Reading a nanobody interface on a chalcone isomerase domain

A glutamine in a loop, beside a group of strands, is the landmark of this site on a chalcone isomerase domain-containing protein from a Candidatus Competibacteraceae bacterium. The binder is a nanobody of 125 residues. Every structure and outcome described here is computed rather than measured.

Target sequence: MLDNVQLARNGEGVRKRFGMDIYEMAFYLSRATADAKQAIALPGPKQLRFVAQRRLGGGMLGTALLNGMRKNLPAGQEAFYLPYIGEIVKIFKTEPDIREGQTFRIDLLPNRGTHFYIDDKLKGKPIQASGFNEAVLGIWLGRRPVDVDLKRNLLAGAA

Starting nanobody: QVQLVESGGGLVQTGGSLRLSCAASGRTSSLKTMGWFRQAPGKEREFVSSIRLSRGSTFYANSVKGRFTISRDNAKNTVYLQMNSLKAEDTAVYYCAAHERYPLDPDRAEAYAYWGQGTQVTVSS

Folding the sequences together gives this model.
């Protein structure tokens, strides 16, 4: 339950780089959806849950989120979102490194913004910018996702 | 390939104690999580406990909290389940499980790639 809506796991997968597991994640929304555009556009709350498979530097995480969002923003929209992306970078820059086995999550709430949690504790202020929830989802589900295999696995939900 | 072998099961009276062991062999350096599930006759396999091997973080089913303790000996590639204050409802085959990642949901059997053959625990009243 999130925001009084029952969510289901749509898919799960592992972010890999150079043969190493970086984090495992799962994508949740209110209805199983195999198409990335339909998943991003579906009304209602969404959630991304993560568990680190190794130590993750906060500066590296912030930079990775920044780059992932920028690669997937529509032309001409980067300047609008840049201050809000900066808030994400601040959150991870001011936190200790994410330790091996530690959990974090992103709650994507309609009209209440994007909420970042580490070990179930809210970090920073929620980010309330039009379209920001969708921009965050673009990191994993956009046209230039961080990991093509991960995107496919996050959208495997009709099983 | 990883092989898991459970031991330590047996017959015990209500209120008694048992200690289960699960020894891992093969490519054990890749393992990050080990745990215990159990299955009583006619019931689905249920989560008992798990441990993250690097940091020692533990998880327990509500039905066993305070009575069971999971621990690890990484040098021996072995996890233990100390079961105290045993009840008739603890009667089951206990299975060791392991995985090469930290699962998002450590209480779900589907999260574990490797399984032992099980060891019977019988609690007589």
């Amino acid at each position: 339950m999130l925001d009084n809506v029952q969510l289901a796991r749509n898919g799960e997968g592992v972010r890999k780089r150079f043969g190493m597991d970086i984090y495992e994640m799962a994508f949740y929304l209110s209805r199983a959806t195999a198409d990335a555009k339909q998943a991003i556009a579906l009304p209602g709350p969404k959630q991304l849950r993560f568990v680190a498979q190794r130590r993750l530097g906060g500066g590296m995480l912030g930079t990775a989120l920044l780059n992932g969002m920028r690669k997937n923003l529509p032309a001409g929209q980067e300047a609008f979102y840049l201050p809000y992306i900066g808030e994400i970078v601040k959150i991870f820059k001011t936190e200790p490194d994410i330790r091996e086995g530690q959990t974090f999550r992103i709650d994507l709430l309609p009209n209440r913004g994007t909420h970042f949690y580490i070990d179930d504790k809210l970090k920073g202020k929620p980010i309330q910018a039009s379209g920001f929830n969708e921009a965050v989802l673009g990191i994993w589900l956009g046209r230039r996702p961080v990991d093509v295999d991960l995107k496919r696995n996050l959208l495997a939900g009709a099983a | 390939q990883v092989q898991l072998v459970e031991s330590g099961g047996g017959l015990v009276q209500t209120g008694g104690s048992l200690r289960l062991s699960c020894a891992a062999s093969g490519r054990t350096s890749s393992l990050k999580t080990m745990g215990w599930f159990r299955q009583a006759p006619g019931k689905e396999r249920e989560f008992v406990s798990s441990i993250r091997l690097s940091r020692g973080s533990t998880f327990y089913a509500n039905s066993v909290k305070g009575r069971f303790t999971i621990s690890r000996d990484n040098a021996k590639n072995t996890v233990y389940l100390q079961m105290n204050s045993l009840k008739a409802e603890d009667t089951a085959v206990y299975y060791c499980a392991a995985h090469e990642r930290y699962p998002l949901d450590p209480d779900r059997a589907e999260a574990y790639a490797y399984w032992g053959q099980g060891t019977q625990v019988t609690v007589s009243s």

Numbering runs sequentially along each chain, not by an antibody convention. The landmark is target Q53, which the starting binder reaches from its CDR1 and CDR3 loops. Edits always name binder residues, and each design is compared with the baseline, the best design so far.

What happens with R52Y in CDR2 and R101K in CDR3 together?

Prediction: The design ranks about the same, so the baseline stays. Binder R52 hydrogen-bonds to the backbone of target G101, whereas tyrosine rests against that residue. Binder R101 lies against target V14, D21 and Q53 and forms a salt bridge with E24, while lysine keeps only the V14 contact. Both arginines seem replaceable, although opposing effects could cancel.

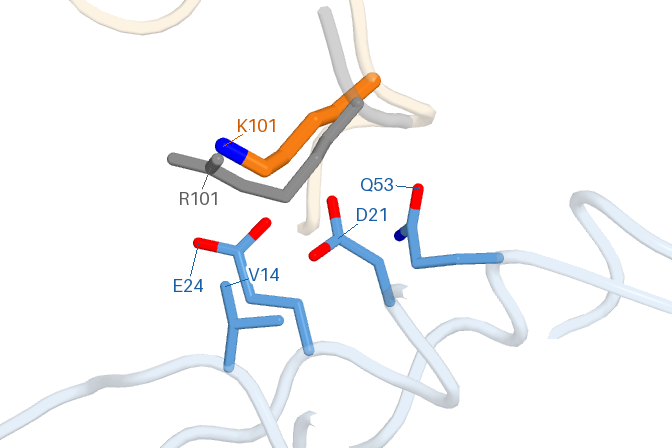
R101K beside target V14, D21, E24 and Q53, with the old side chain gray, the new one orange and target residues blue. Here and below, any dashes link polar atoms that lie close in one sampled model; the text counts only contacts that most of the models share.

How does R101N fare on its own?

Prediction: It ranks lower and is dropped. Asparagine hydrogen-bonds to target D21 and still touches Q53, but loses V14 and the E24 salt bridge. Arginine and lysine both reach V14, which suggests that a long, positive side chain suits this spot between acidic residues.

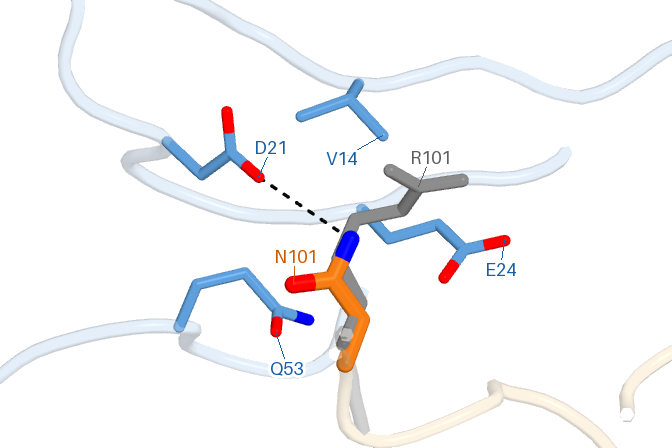
R101N with target V14, D21, E24 and Q53.

What does reversing a charge with R52D do?

Prediction: The ranking is essentially unchanged, and the baseline stands. The short aspartate only grazes target G101, giving up arginine's hydrogen bond to its backbone. Neither that bond nor a positive charge appears essential here.

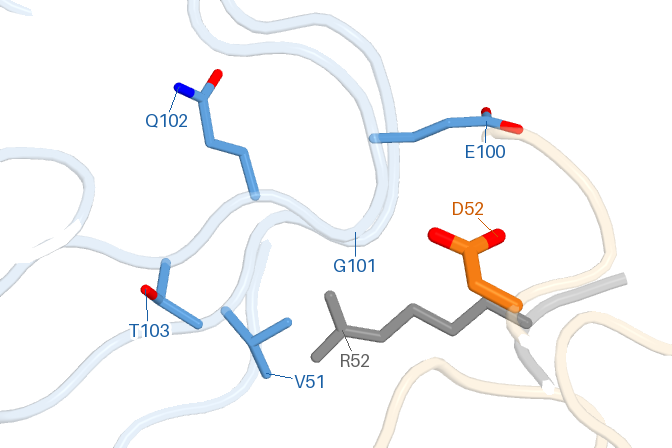
R52D near target V51, E100, G101, Q102 and T103.

What follows from Y102R in CDR3?

Prediction: This design is far less likely to bind, by the model, and is discarded. Binder Y102 fits against target Q53, E100 and G101, hydrogen-bonding to Q53 through the backbone and also to E100. With arginine, the model finds no reliable placement for the binder. A flexible, charged chain probably cannot stand in for the flat ring, even near a glutamate.

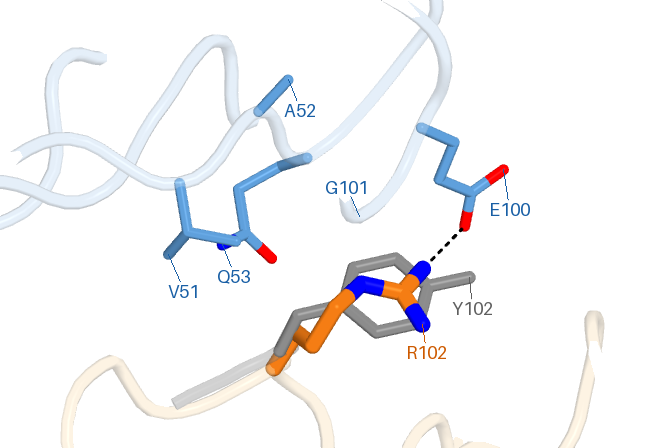
Y102R with target V51, A52, Q53, E100 and G101.

How does the model treat R55P in CDR2?

Prediction: It ranks level with the baseline, which is retained. Binder R55 sits near target R99, another positive residue. Proline removes that pairing but hardly reaches target E100, so relieving the repulsion seems insufficient by itself.

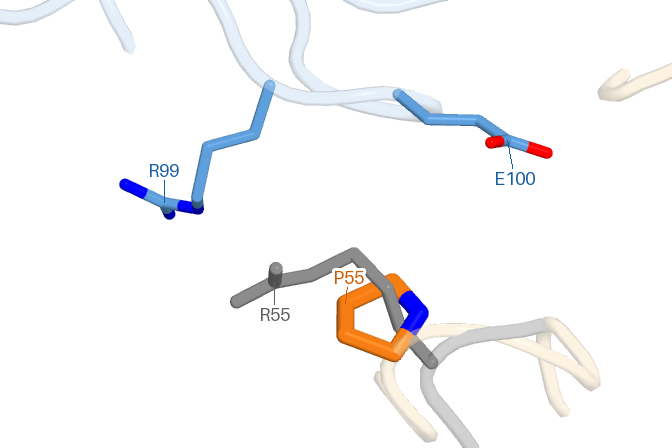
R55P beside target R99 and E100.

What about a larger ring, Y102W?

Prediction: The design ranks lower and is set aside. Tryptophan reproduces tyrosine's packing against target Q53, E100 and G101, along with its hydrogen bonds. The contacts do not explain the decline.

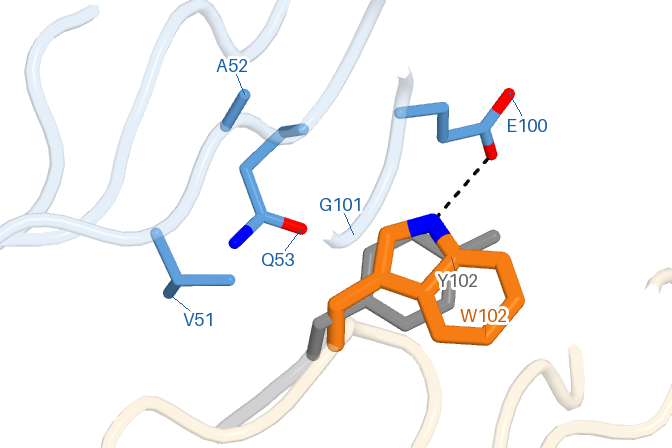
Y102W among target V51, A52, Q53, E100 and G101.

What is the effect of S54R in CDR2?

Prediction: By the model, the binder is more likely to bind, and S54R joins the baseline. Serine only brushes target E100, while arginine lies along it and forms a salt bridge. Greater reach and a complementary charge plausibly account for the gain.

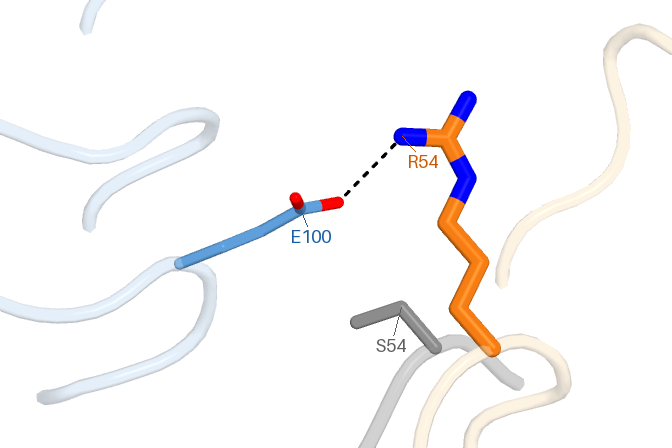
S54R next to target E100.

How do Y102W and L104F perform together in CDR3?

Prediction: The pair ranks far lower and is not kept. In the baseline, binder L104 nestles against target E24, M25, A26, R49, F50 and V51 on the strands, while Y102 holds the loops. The edited binder has no dependable docking position. Y102W alone cost less on the earlier baseline, hinting that extra bulk at 104 adds to the trouble.

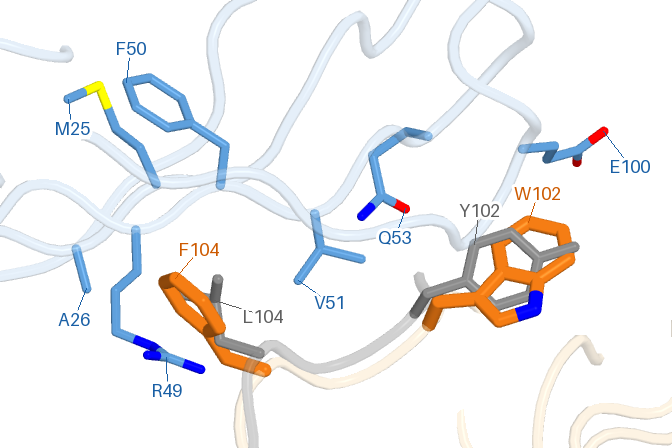
L104F and Y102W with target M25, A26, R49, F50, V51, Q53 and E100.

Where does the CDR3 combination of P103V and L104K rank?

Prediction: It falls far below the baseline, which stays. Binder P103 has only glancing contact with target E24 and V51, in contrast to the well-seated L104. After the edits, the model cannot place the binder with confidence. Losing proline may loosen the loop, and lysine may put a charge on a partly nonpolar patch, but the effects cannot be separated.

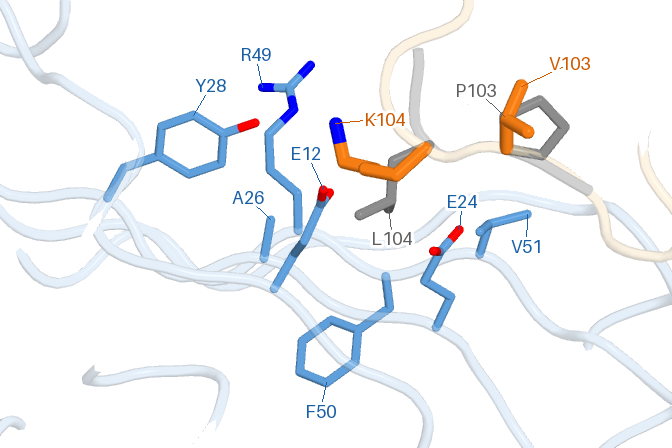
L104K and P103V with target E12, E24, A26, Y28, R49, F50 and V51.

What comes of K32G in CDR1?

Prediction: The design is less likely to bind, by the model, so lysine remains. Binder K32 hydrogen-bonds to the backbone of target Q53, whereas glycine makes no lasting contact. The missing bond is a likely cause, though glycine may also make CDR1 more flexible.

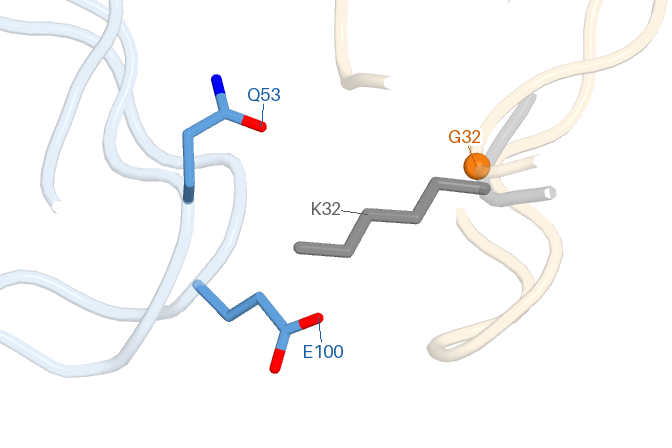
K32G near target Q53 and E100.

How does the binder respond to L104Y and D105W in CDR3?

Prediction: It ranks much lower, and neither edit is carried forward. Tyrosine keeps target R49, F50 and V51 and reaches T103, but leaves E24, M25 and A26. Tryptophan leans on target R49 in place of aspartate's salt bridge with R9. Binder R108 also loses a salt bridge it makes with target E12 in the baseline. The large rings may displace CDR3, though neither can be blamed alone.

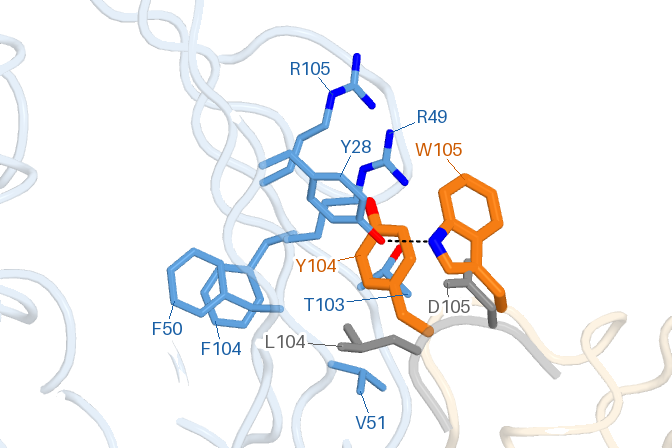
L104Y and D105W with target Y28, R49, F50, V51, T103, F104 and R105.

What does L104Q do by itself?

Prediction: A lower ranking leaves leucine in the baseline. Glutamine hydrogen-bonds to the backbones of target E24 and R49 and still touches A26 and V51, but loses M25 and F50. The new polar bonds apparently do not make up for leucine's compact, hydrophobic fit.

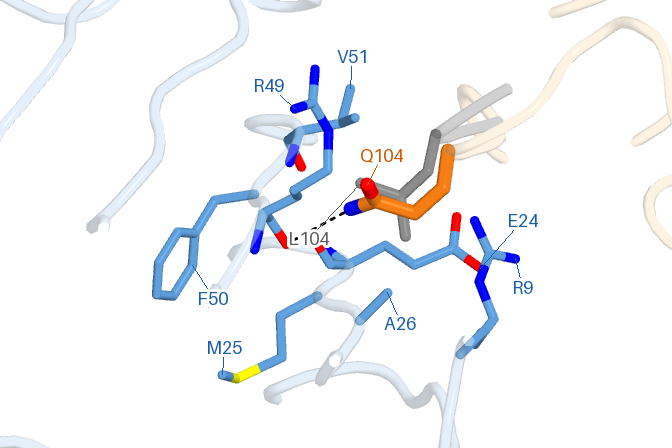
L104Q with target R9, E24, M25, A26, R49, F50 and V51.

What results from pairing R55L in CDR2 with A111K in CDR3?

Prediction: The design ranks higher, and both edits enter the baseline. Leucine rests on target E100 and ends the like-charge pairing with R99. Lysine forms salt bridges with target E12 and E24, where alanine had no stable contact. Meanwhile, binder L104 gains a backbone hydrogen bond to target E24, and binder R101 loses its bridge to that residue. Better packing and charge matching could both contribute, since neither edit is tested alone.

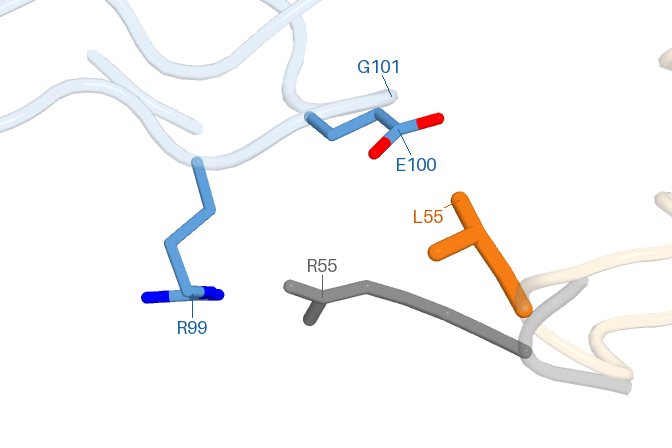
R55L beside target R99, E100 and G101.

How do Y102F and L104F fare as a pair?

Prediction: By the model, this design is much less likely to bind, and the baseline holds. Binder F102 retains tyrosine's packing and backbone bond but lacks the hydroxyl to hydrogen-bond with target E100. Binder F104 keeps target A26 and V51, shifts from R49 and F50 toward R9, E24 and M25, and loses the backbone bond to E24. Either change could be responsible.

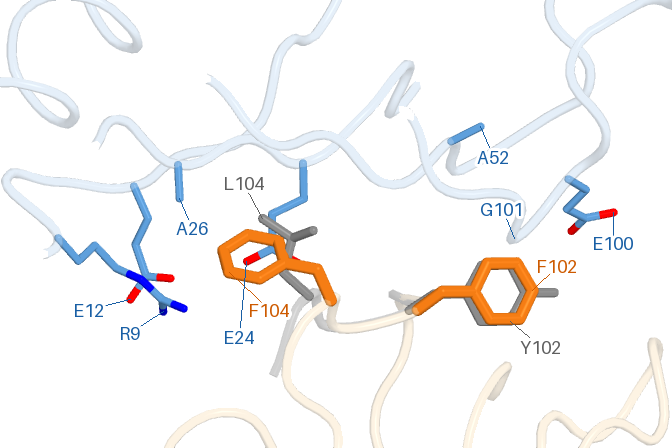
L104F and Y102F with target R9, E12, E24, A26, A52, E100 and G101.

What does R52H do in CDR2?

Prediction: It ranks higher and becomes the baseline. In the preceding baseline, binder R52 both touches target G101 and hydrogen-bonds to its backbone. Histidine keeps only the packing, and binder L104 loses its backbone bond to target E24. These contacts leave the gain unexplained, especially as tyrosine also packed here, in a design that brought no improvement.

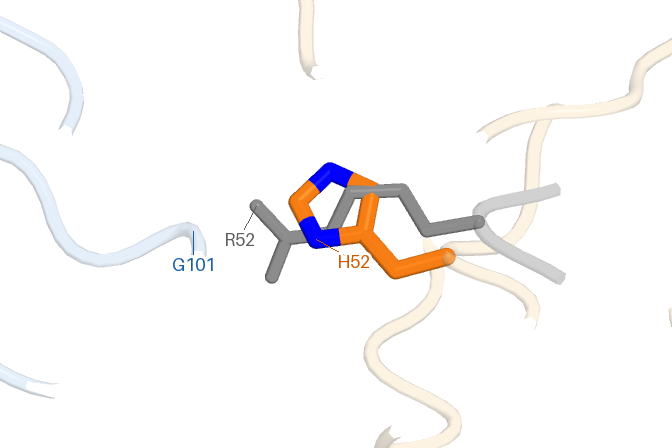
R52H against target G101.

The best design carries R52H, S54R, R55L and A111K. It ranks far higher than the start, and its interface is predicted with confidence.

Final nanobody: QVQLVESGGGLVQTGGSLRLSCAASGRTSSLKTMGWFRQAPGKEREFVSSIHLRLGSTFYANSVKGRFTISRDNAKNTVYLQMNSLKAEDTAVYYCAAHERYPLDPDRAEKYAYWGQGTQVTVSS

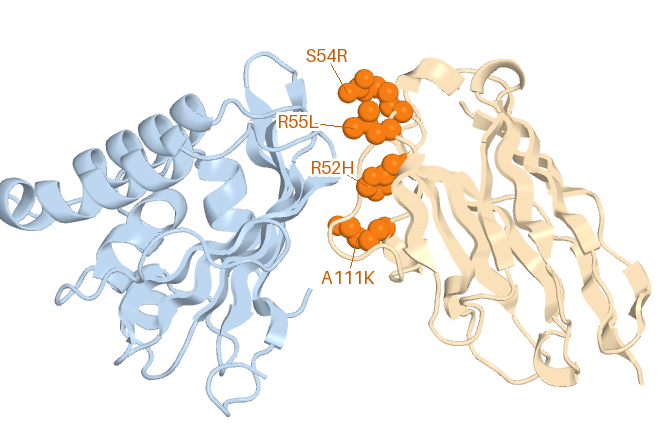
The whole final complex, with the target pale blue, the binder pale orange and side chains that differ from the start as orange spheres.

For this target, the predictions favor a binder built around Y102 and L104. Tyrosine fits between target Q53, E100 and G101, while leucine supplies a compact nonpolar side chain against A26, R49, F50 and V51. Binder K32 supports them by bonding to the backbone of target Q53.

Around this core, they favor complementary charges. In the final model, binder R54 pairs with target E100, binder R101 with target D21, binder R108 with target E12, and binder K111 with target E12 and E24. The acidic binder D105 now pairs with target R49. Binder position 52 is fairly tolerant, with histidine favored, and leucine at 55 is supported only in company with K111.

The changes to avoid, by the model, are removing the side chain at binder position 32, putting a short neutral residue at 101, and replacing Y102 or L104. Glutamine at 104 ranks lower even with added hydrogen bonds, and every design with a ring or a charge there ranks far lower, although each of those also carries a second edit.